Mutations in a nanobody designed against a ParB/RepB/Spo0J family partition protein

The target was a ParB/RepB/Spo0J family partition protein from Tepidanaerobacter acetatoxydans, possibly a single domain of it.

Target sequence: MLGISRSNLSVVNIPLEEIQPNIYQPRKDFNDESLNELTNSIKSYGVLQPIVVRRNGRGGYEIIAGERRWRACQKAGLKEIPAIIKDAKDADTAILALMENIQREDL

Starting nanobody, numbered sequentially along the chain: QVQLQESGGGLVQAGGSLRLSCVASGRIDDDNLMVWFRQAPGKERKFVAAIIADLISYAESVKGRFTISRDNAKNTVHLQMNSLKPEDTAVYYCHSLDIDTGAQYWGKGTQVTVSS

Folding the sequences together gives this model.
Amino acid sequence: MLGISRSNLSVVNIPLEEIQPNIYQPRKDFNDESLNELTNSIKSYGVLQPIVVRRNGRGGYEIIAGERRWRACQKAGLKEIPAIIKDAKDADTAILALMENIQREDL
Amino acid sequence: QVQLQESGGGLVQAGGSLRLSCVASGRIDDDNLMVWFRQAPGKERKFVAAIIADLISYAESVKGRFTISRDNAKNTVHLQMNSLKPEDTAVYYCHSLDIDTGAQYWGKGTQVTVSS
């Protein structure tokens, strides 16, 4: 056990090009100051909290939560993003992994 | 700085219902993980329910009795508590976690007391 939490076992890095935004409610509040601030933070630190995705049935993924982080990673020029894939477990496991990962990092 | 304010707690008899609300002073949206915790006297704080986007999770002890919901337009999260039992007696805390920034906020809690 290398000090890696259980949340690291449920987080995988997914290429940005394999991820699509939620087409039912793509709410882009502009590319406003908050998105630019997040982009700059990602460029500076490279520390990312995972997004939540599901498989879209065509070999790719659809964002459930974290669209602003996905867009910020694109603007920052990253090629991949850490993600939790819901399709392997129910919502309980995905939410628990997200809570453990964020709380463990610095909070 | 975001502040969270819980309301809706009180004294209720077993089998009754309460609806808790948590109002945020700032915007909450699909990138905020909203969580209800509860803490009984002398016990550790325990997870009750959480919501982020269309994902919802409940503690096993409350499944089927409690329903979490969110109204992003009003920056509010609710916890509908039905079929209340004495073991549900606790201070209920609202918690917000912004998955984009890692920022966390806690409410001050609201007391729920279920009498037999």
């Amino acid at each position: 056990m290398l000090g890696i939490s259980r949340s690291n076992l449920s987080v995988v890095n997914i290429p940005l090009e394999e991820i699509q935004p939620n087409i039912y409610q793509p709410r882009k509040d502009f590319n406003d100051e908050s998105l630019n601030e997040l982009t700059n933070s990602i460029k500076s630190y490279g520390v990312l909290q995972p997004i939540v995705v599901r498989r879209n049935g065509r070999g790719g993924y659809e964002i459930i939560a974290g669209e602003r982080r996905w867009r910020a990673c694109q603007k920052a020029g990253l090629k991949e993003i850490p993600a939790i894939i819901k399709d392997a477990k129910d919502a309980d496991t995905a939410i628990l992994a997200l809570m453990e990962n964020i709380q463990r990092e610095d909070l | 700085q975001v502040q969270l304010q819980e309301s809706g707690g009180g004294l209720v008899q077993a089998g009754g219902s309460l609806r808790l609300s948590c109002v945020a002073s700032g915007r909450i949206d699909d990138d905020n993980l909203m969580v209800w915790f509860r803490q009984a006297p002398g016990k550790e704080r325990k997870f009750v329910a959480a919501i982020i986007a269309d994902l919802i999770s409940y503690a096993e002890s409350v499944k089927g009795r409690f329903t979490i919901s969110r109204d992003n337009a009003k920056n509010t999260v609710h916890l509908q508590m039905n079929s209340l039992k004495p073991e549900d007696t606790a201070v209920y805390y609202c918690h917000s976690l912004d998955i984009d920034t890692g920022a966390q906020y806690w409410g001050k809690g609201t007391q729920v007391t279920v009498s037999s």

All structures and effects described here were predicted by computation, and none was measured.

Trial 1 introduced G102T into CDR3 of the starting nanobody and left computed binding essentially unchanged. Gly102 had only grazed the target's Gln49, and threonine added an equally faint contact with Arg69. Elsewhere, the binder's Asp54 lost its salt bridge to the target's Arg54. The starting sequence remained the working design.

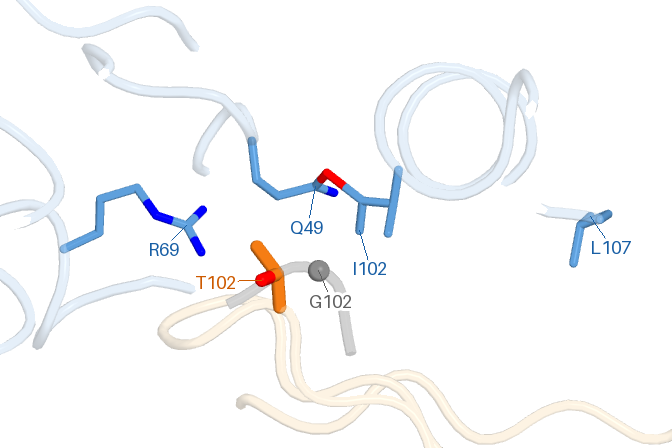
G102T near target Gln49 and Arg69, with the old side chain in gray, the new one in orange and target residues in blue. Dashes in these pictures mark polar contacts in a single prediction; a bond that most other predictions lack is treated as absent in the text.

In trial 2, the CDR3 mutation I99L had a positive predicted effect. Ile99 had rested against the target's Ala65 and Leu98, whereas leucine lay against Gln49 and Leu98. Backbone hydrogen bonds from binder positions 99 and 100 to the target's Arg69 were lost. Leucine branches one carbon farther from the backbone than isoleucine, and that shape may have fitted well enough to outweigh the loss. I99L entered the working design.

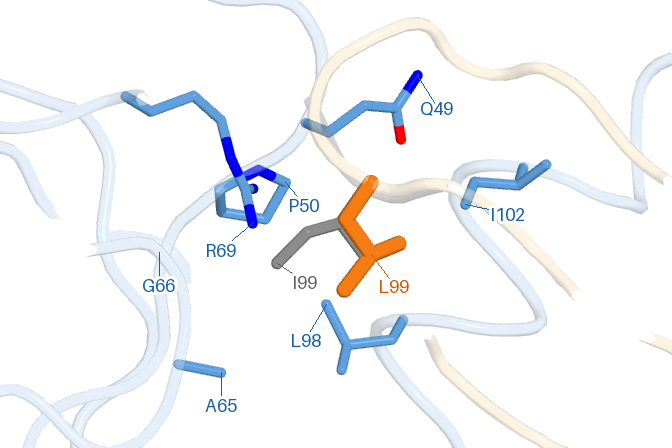
I99L among target Gln49, Ala65, Arg69 and Leu98.

Trial 3 combined D30I+L33F in CDR1, and the pair was disfavored by the calculation. In the working design, Asp30 formed a hydrogen bond with the target's Gln25, and Leu33 brushed Ile95, Leu98 and Met99 on a target helix. The variant could not be placed reliably, so its contacts were unknown. An isoleucine side chain cannot make that hydrogen bond, but neither mutation could be blamed individually.

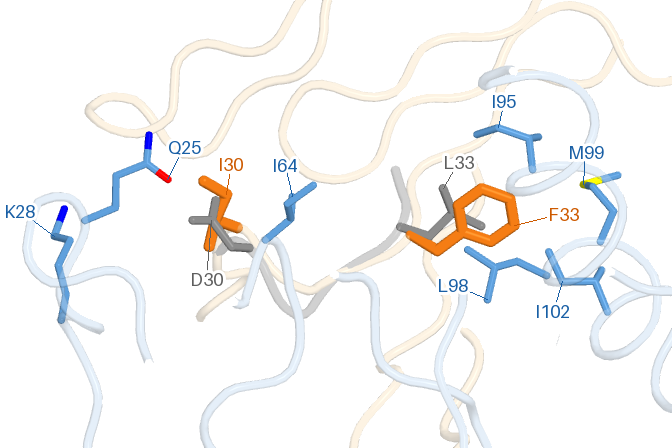
D30I+L33F with target Gln25, Ile95, Leu98 and Met99.

With D30L+L33N in trial 4, computed binding fell steeply. Again the model gave no dependable arrangement of the complex. The pair removed the polar partner of the target's Gln25 and substituted an amide for the leucine that had faced hydrophobic Ile95, Leu98 and Met99. Either mismatch could have contributed, and both mutations were discarded.

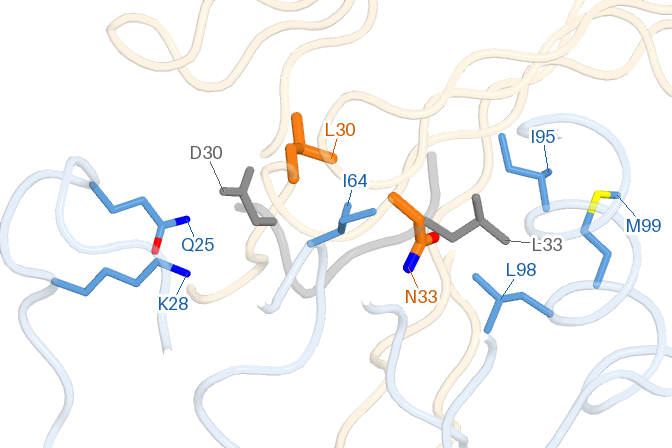
D30L+L33N laid onto the earlier design's pose, with target Gln25, Ile95, Leu98 and Met99.

Trial 5 tested Y58N in CDR2, which came out level with the working design in the prediction. Tyrosine and asparagine both made only marginal contact with the target's Asp92. The aromatic ring therefore seemed to contribute little to the interface, and the mutation was not kept.

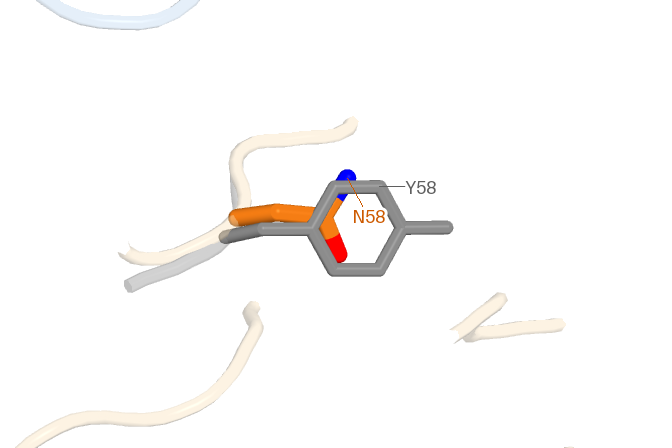
Y58N, with no target residue close enough to be drawn.

The predicted effect of D30E in trial 6 was neutral. The longer glutamate preserved the negative charge in CDR1 but exchanged the hydrogen bond to the target's Gln25 for light contacts with Gln25, Ile64 and Ala65. That particular bond thus appeared dispensable, at least while the residue stayed acidic. Asp30 was retained.

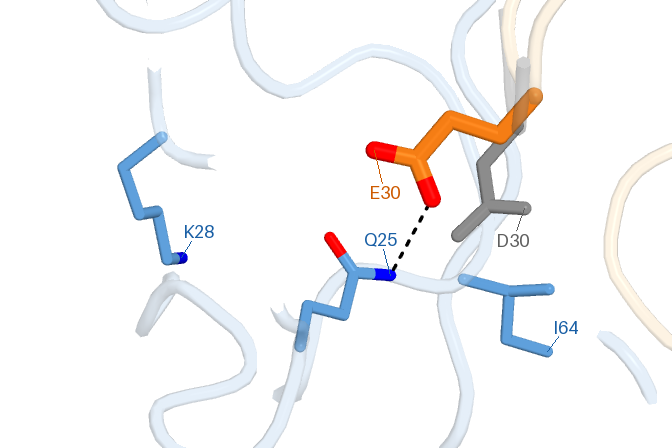
D30E near target Gln25 and Ile64.

In trial 7, A50V in CDR2 made no appreciable difference to computed binding. Alanine had scarcely reached the target's Ile95, and the larger valine settled against it. The site accommodated the extra hydrophobic bulk, but the closer contact brought no predicted gain, and Ala50 stayed.

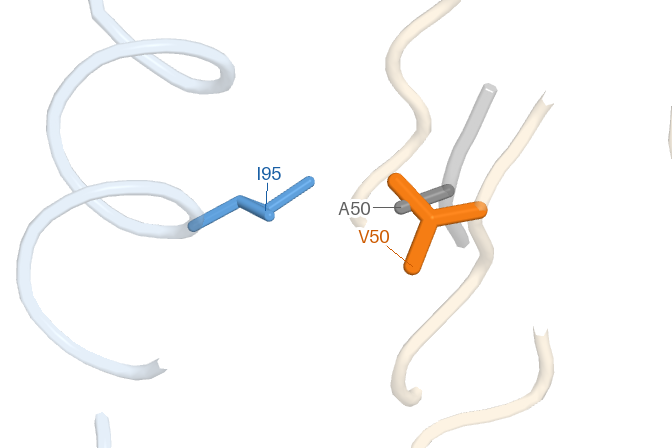
A50V beside target Ile95.

Trial 8 placed I56T in CDR2, and the calculation was indifferent to it. Isoleucine and threonine each skimmed the target's Ala91, Asp92 and Ile95. A position so loosely engaged apparently accepted either a hydrophobic side chain or a small polar one. The working design was unchanged.

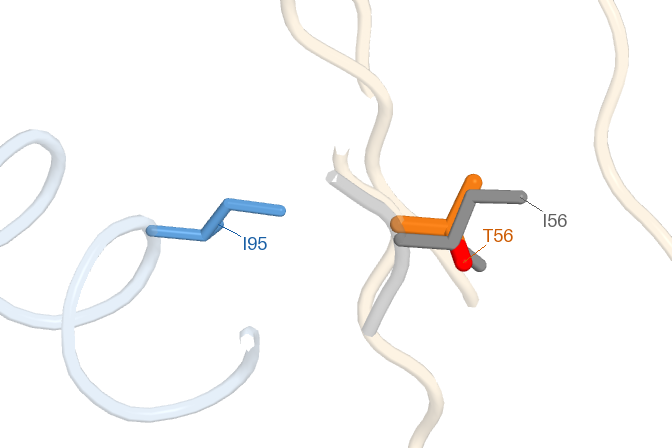
I56T near target Ile95.

D31E, the CDR1 mutation of trial 9, left computed binding about where it had been. Asp31 had made a hydrogen bond to the backbone of the target's Gly66. Glutamate lay against Gly66 and Arg68, hydrogen-bonded to the backbone of Glu67 and Arg68, and formed a salt bridge with Arg69. An acid suits this basic stretch, but the richer contacts gave no predicted advantage, perhaps because a longer side chain costs more to immobilize. Asp31 was kept.

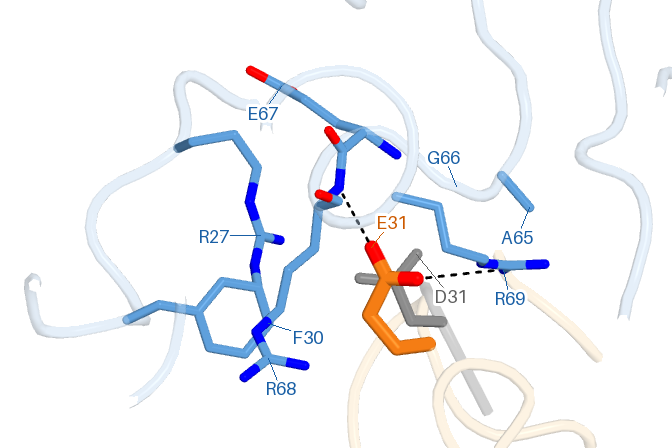
D31E beside target Gly66, Glu67, Arg68 and Arg69.

Trial 10 put Q104W into CDR3, with a negligible predicted effect. Glutamine had been in slight contact with the target's Ile102 and Gln103, and tryptophan rested more fully on Ile102. As at binder position 50, added hydrophobic contact was not sufficient to improve the prediction, and the mutation was set aside.

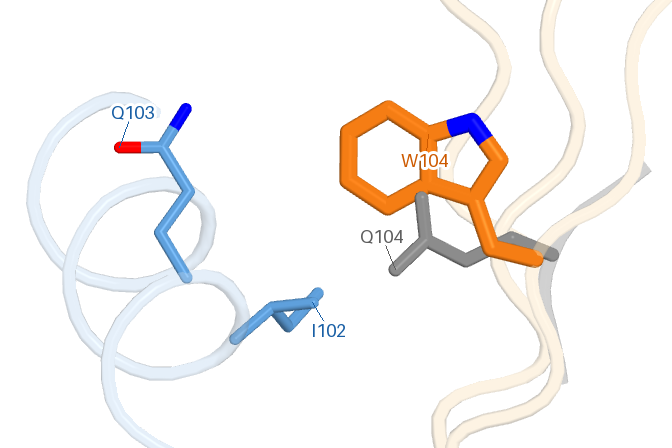
Q104W near target Ile102 and Gln103.

In trial 11, D31F came out behind in the prediction. The model could not settle on a position for this variant, so no new contacts could be read. Phenylalanine lacks the carboxylate that had bonded to the backbone of the target's Gly66. Since glutamate had been tolerated, the loss of charge and hydrogen bonding, or the bulk of the ring, was a plausible cause.

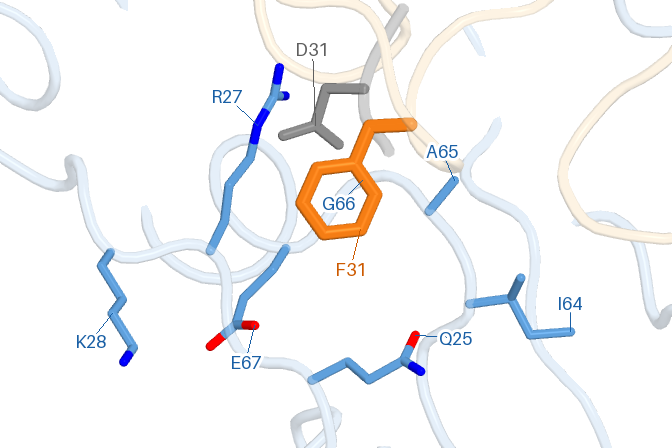
D31F near target Ala65, Gly66 and Glu67.

Computed binding went up in trial 12, which introduced L97F in CDR3. Both leucine and phenylalanine lay against the target's Ile102, so the contacts alone did not explain the gain. The broader ring may have covered this hydrophobic part of the helix more completely. L97F joined I99L in the working design.

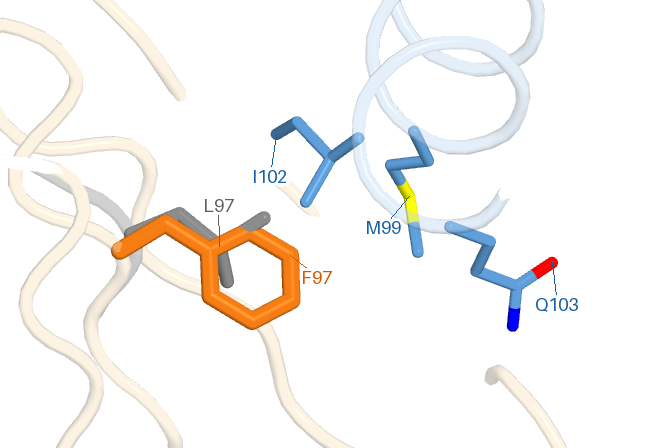
L97F with target Met99, Ile102 and Gln103.

Trial 13 returned to binder position 102 with G102I, and the predicted effect was neutral. Glycine had no consistent contact with the target in the working design, and isoleucine only grazed Leu48 and Gln49. Together with the earlier threonine result, this suggested a permissive position at the rim of the interface. Gly102 remained.

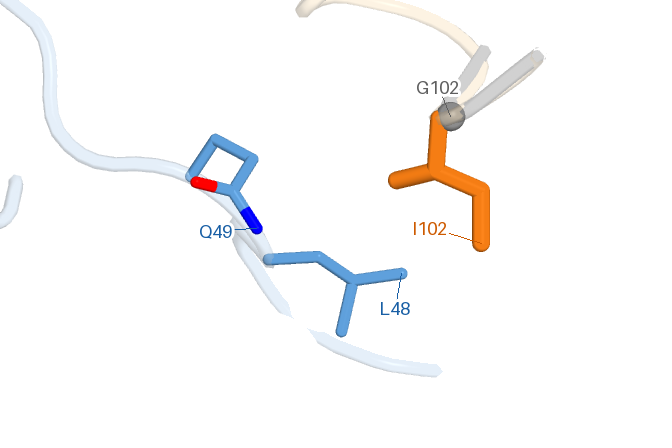
G102I near target Leu48 and Gln49.

I52M, tested in CDR2 in trial 14, was neither favored nor disfavored by the calculation. Isoleucine had lain against the target's Ala65 and Ile95, while methionine kept Ala65 and reached Leu98 in place of Ile95. One hydrophobic contact apparently compensated for the other, and Ile52 was retained.

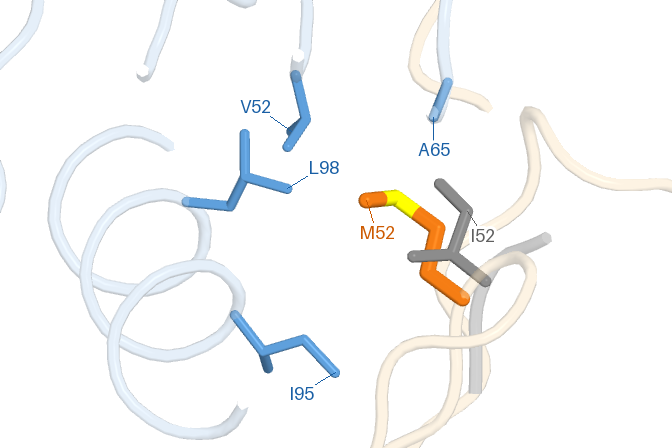
I52M among target Ala65, Ile95 and Leu98.

Trial 15 paired A53Q+D100N, in CDR2 and CDR3 respectively, and the predicted effect was negative. Gln53 kept alanine's contact with the target's Ile64 and added Ala65. Asn100 still lay against the target's Leu38, but the salt bridges of Asp100 to Arg68 and Arg69 gave way to a hydrogen bond with Arg69. The binder's Leu99 also lost its packing against the target's Leu98. Removing the charge beside the arginines was a likely cause, although the mutations were not tested separately. Neither was kept.

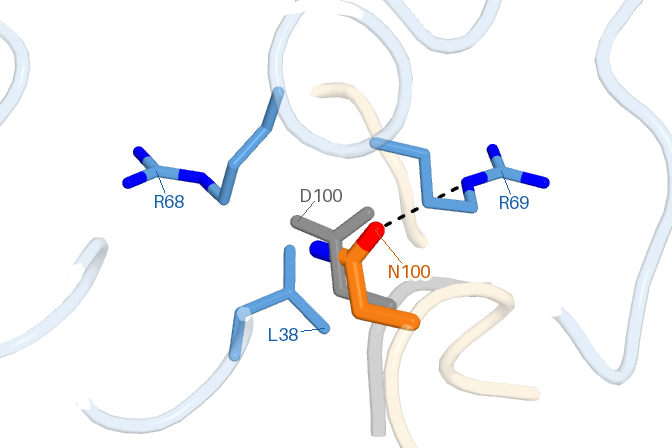
D100N with target Leu38, Arg68 and Arg69.

In trial 16, L99Y was strongly disfavored by the calculation. Leu99 had been nestled against the target's Gln49, Leu98 and Ile102, and the tyrosine variant yielded no trustworthy model of the complex. A site that accepted isoleucine and preferred leucine may have been too confined for a rigid ring with a polar hydroxyl. Leu99 stayed in the working design.

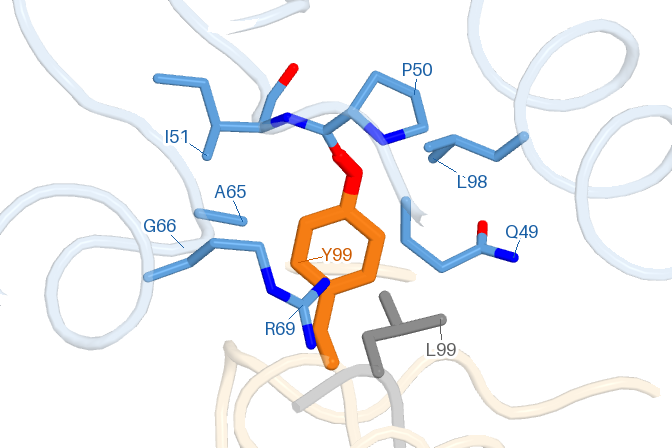
L99Y among target Gln49, Ala65, Arg69 and Leu98.

Trial 17 combined L33F+Y58S, in CDR1 and CDR2, and came out ahead in the prediction. Leu33 had only brushed the target's Ile95, Leu98, Met99 and Ile102, whereas phenylalanine sat firmly against them. Ser58 made faint contact with the target's Asp92, where tyrosine had no consistent partner. Elsewhere, the binder's Leu55 gained packing against Ala91, and its Ala50 lost packing against Ile95.

Better coverage of the hydrophobic helix by Phe33 was a plausible explanation, though no variant isolated it. L33F had also been part of the disfavored pair in trial 3, alongside D30I and before L97F was adopted, so the accompanying residues evidently mattered. L33F+Y58S was carried forward.

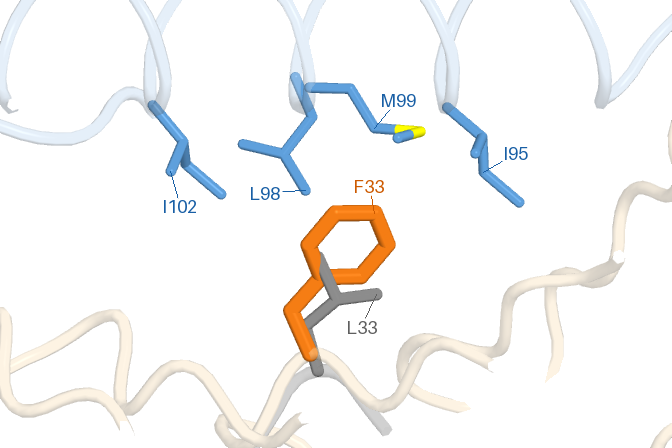
L33F with target Ile95, Leu98, Met99 and Ile102.

The best design overall carried L33F+Y58S+L97F+L99 in place of the starting residues, the last arising from I99L. It came out far ahead of the starting nanobody in the prediction, and its interface was modelled with moderate confidence.

Final sequence: QVQLQESGGGLVQAGGSLRLSCVASGRIDDDNFMVWFRQAPGKERKFVAAIIADLISSAESVKGRFTISRDNAKNTVHLQMNSLKPEDTAVYYCHSFDLDTGAQYWGKGTQVTVSS

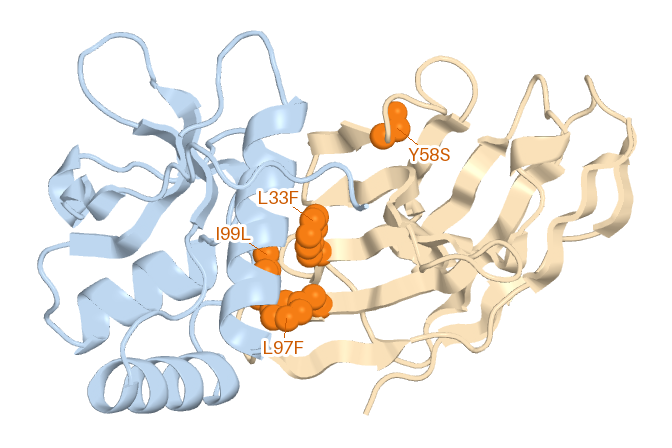
The final complex, with the target in pale blue, the binder in pale orange and the side chains that differ from the start as orange spheres.

Taken together, the predictions favored hydrophobic coverage of the target helix bearing Ile95, Leu98, Met99 and Ile102. In the final model, the binder's Phe33 spanned this face, Phe97 and Leu99 met Ile102 and the loop residue Gln49, and framework Phe37 and Phe47 rested on Met99. Shape mattered: phenylalanine was preferred to leucine at binder position 97, but leucine was preferred to isoleucine, and strongly to tyrosine, at 99. The binder's Ile52, Ala53 and Leu55 extended the nonpolar contact toward the target's Ile64, Ala65 and Ala91, with methionine an acceptable alternative at 52.

Around this core, the predictions favored keeping complementary polar groups. The binder's Asp31 engaged the Gly66 backbone and Arg69, and its Asp100 paired with Arg68 and Arg69. Binder Asp54 paired with target Arg54, and binder Ser57 and Lys63 with target Asp92, although these positions were never varied. The calculations argued against phenylalanine at 31 and, less directly because only paired mutations were tested, against hydrophobic residues at 30, asparagine at 33 and loss of the charge at 100. Single mutations at binder positions 50, 56, 58, 102 and 104 left computed binding about the same, even when they added contact.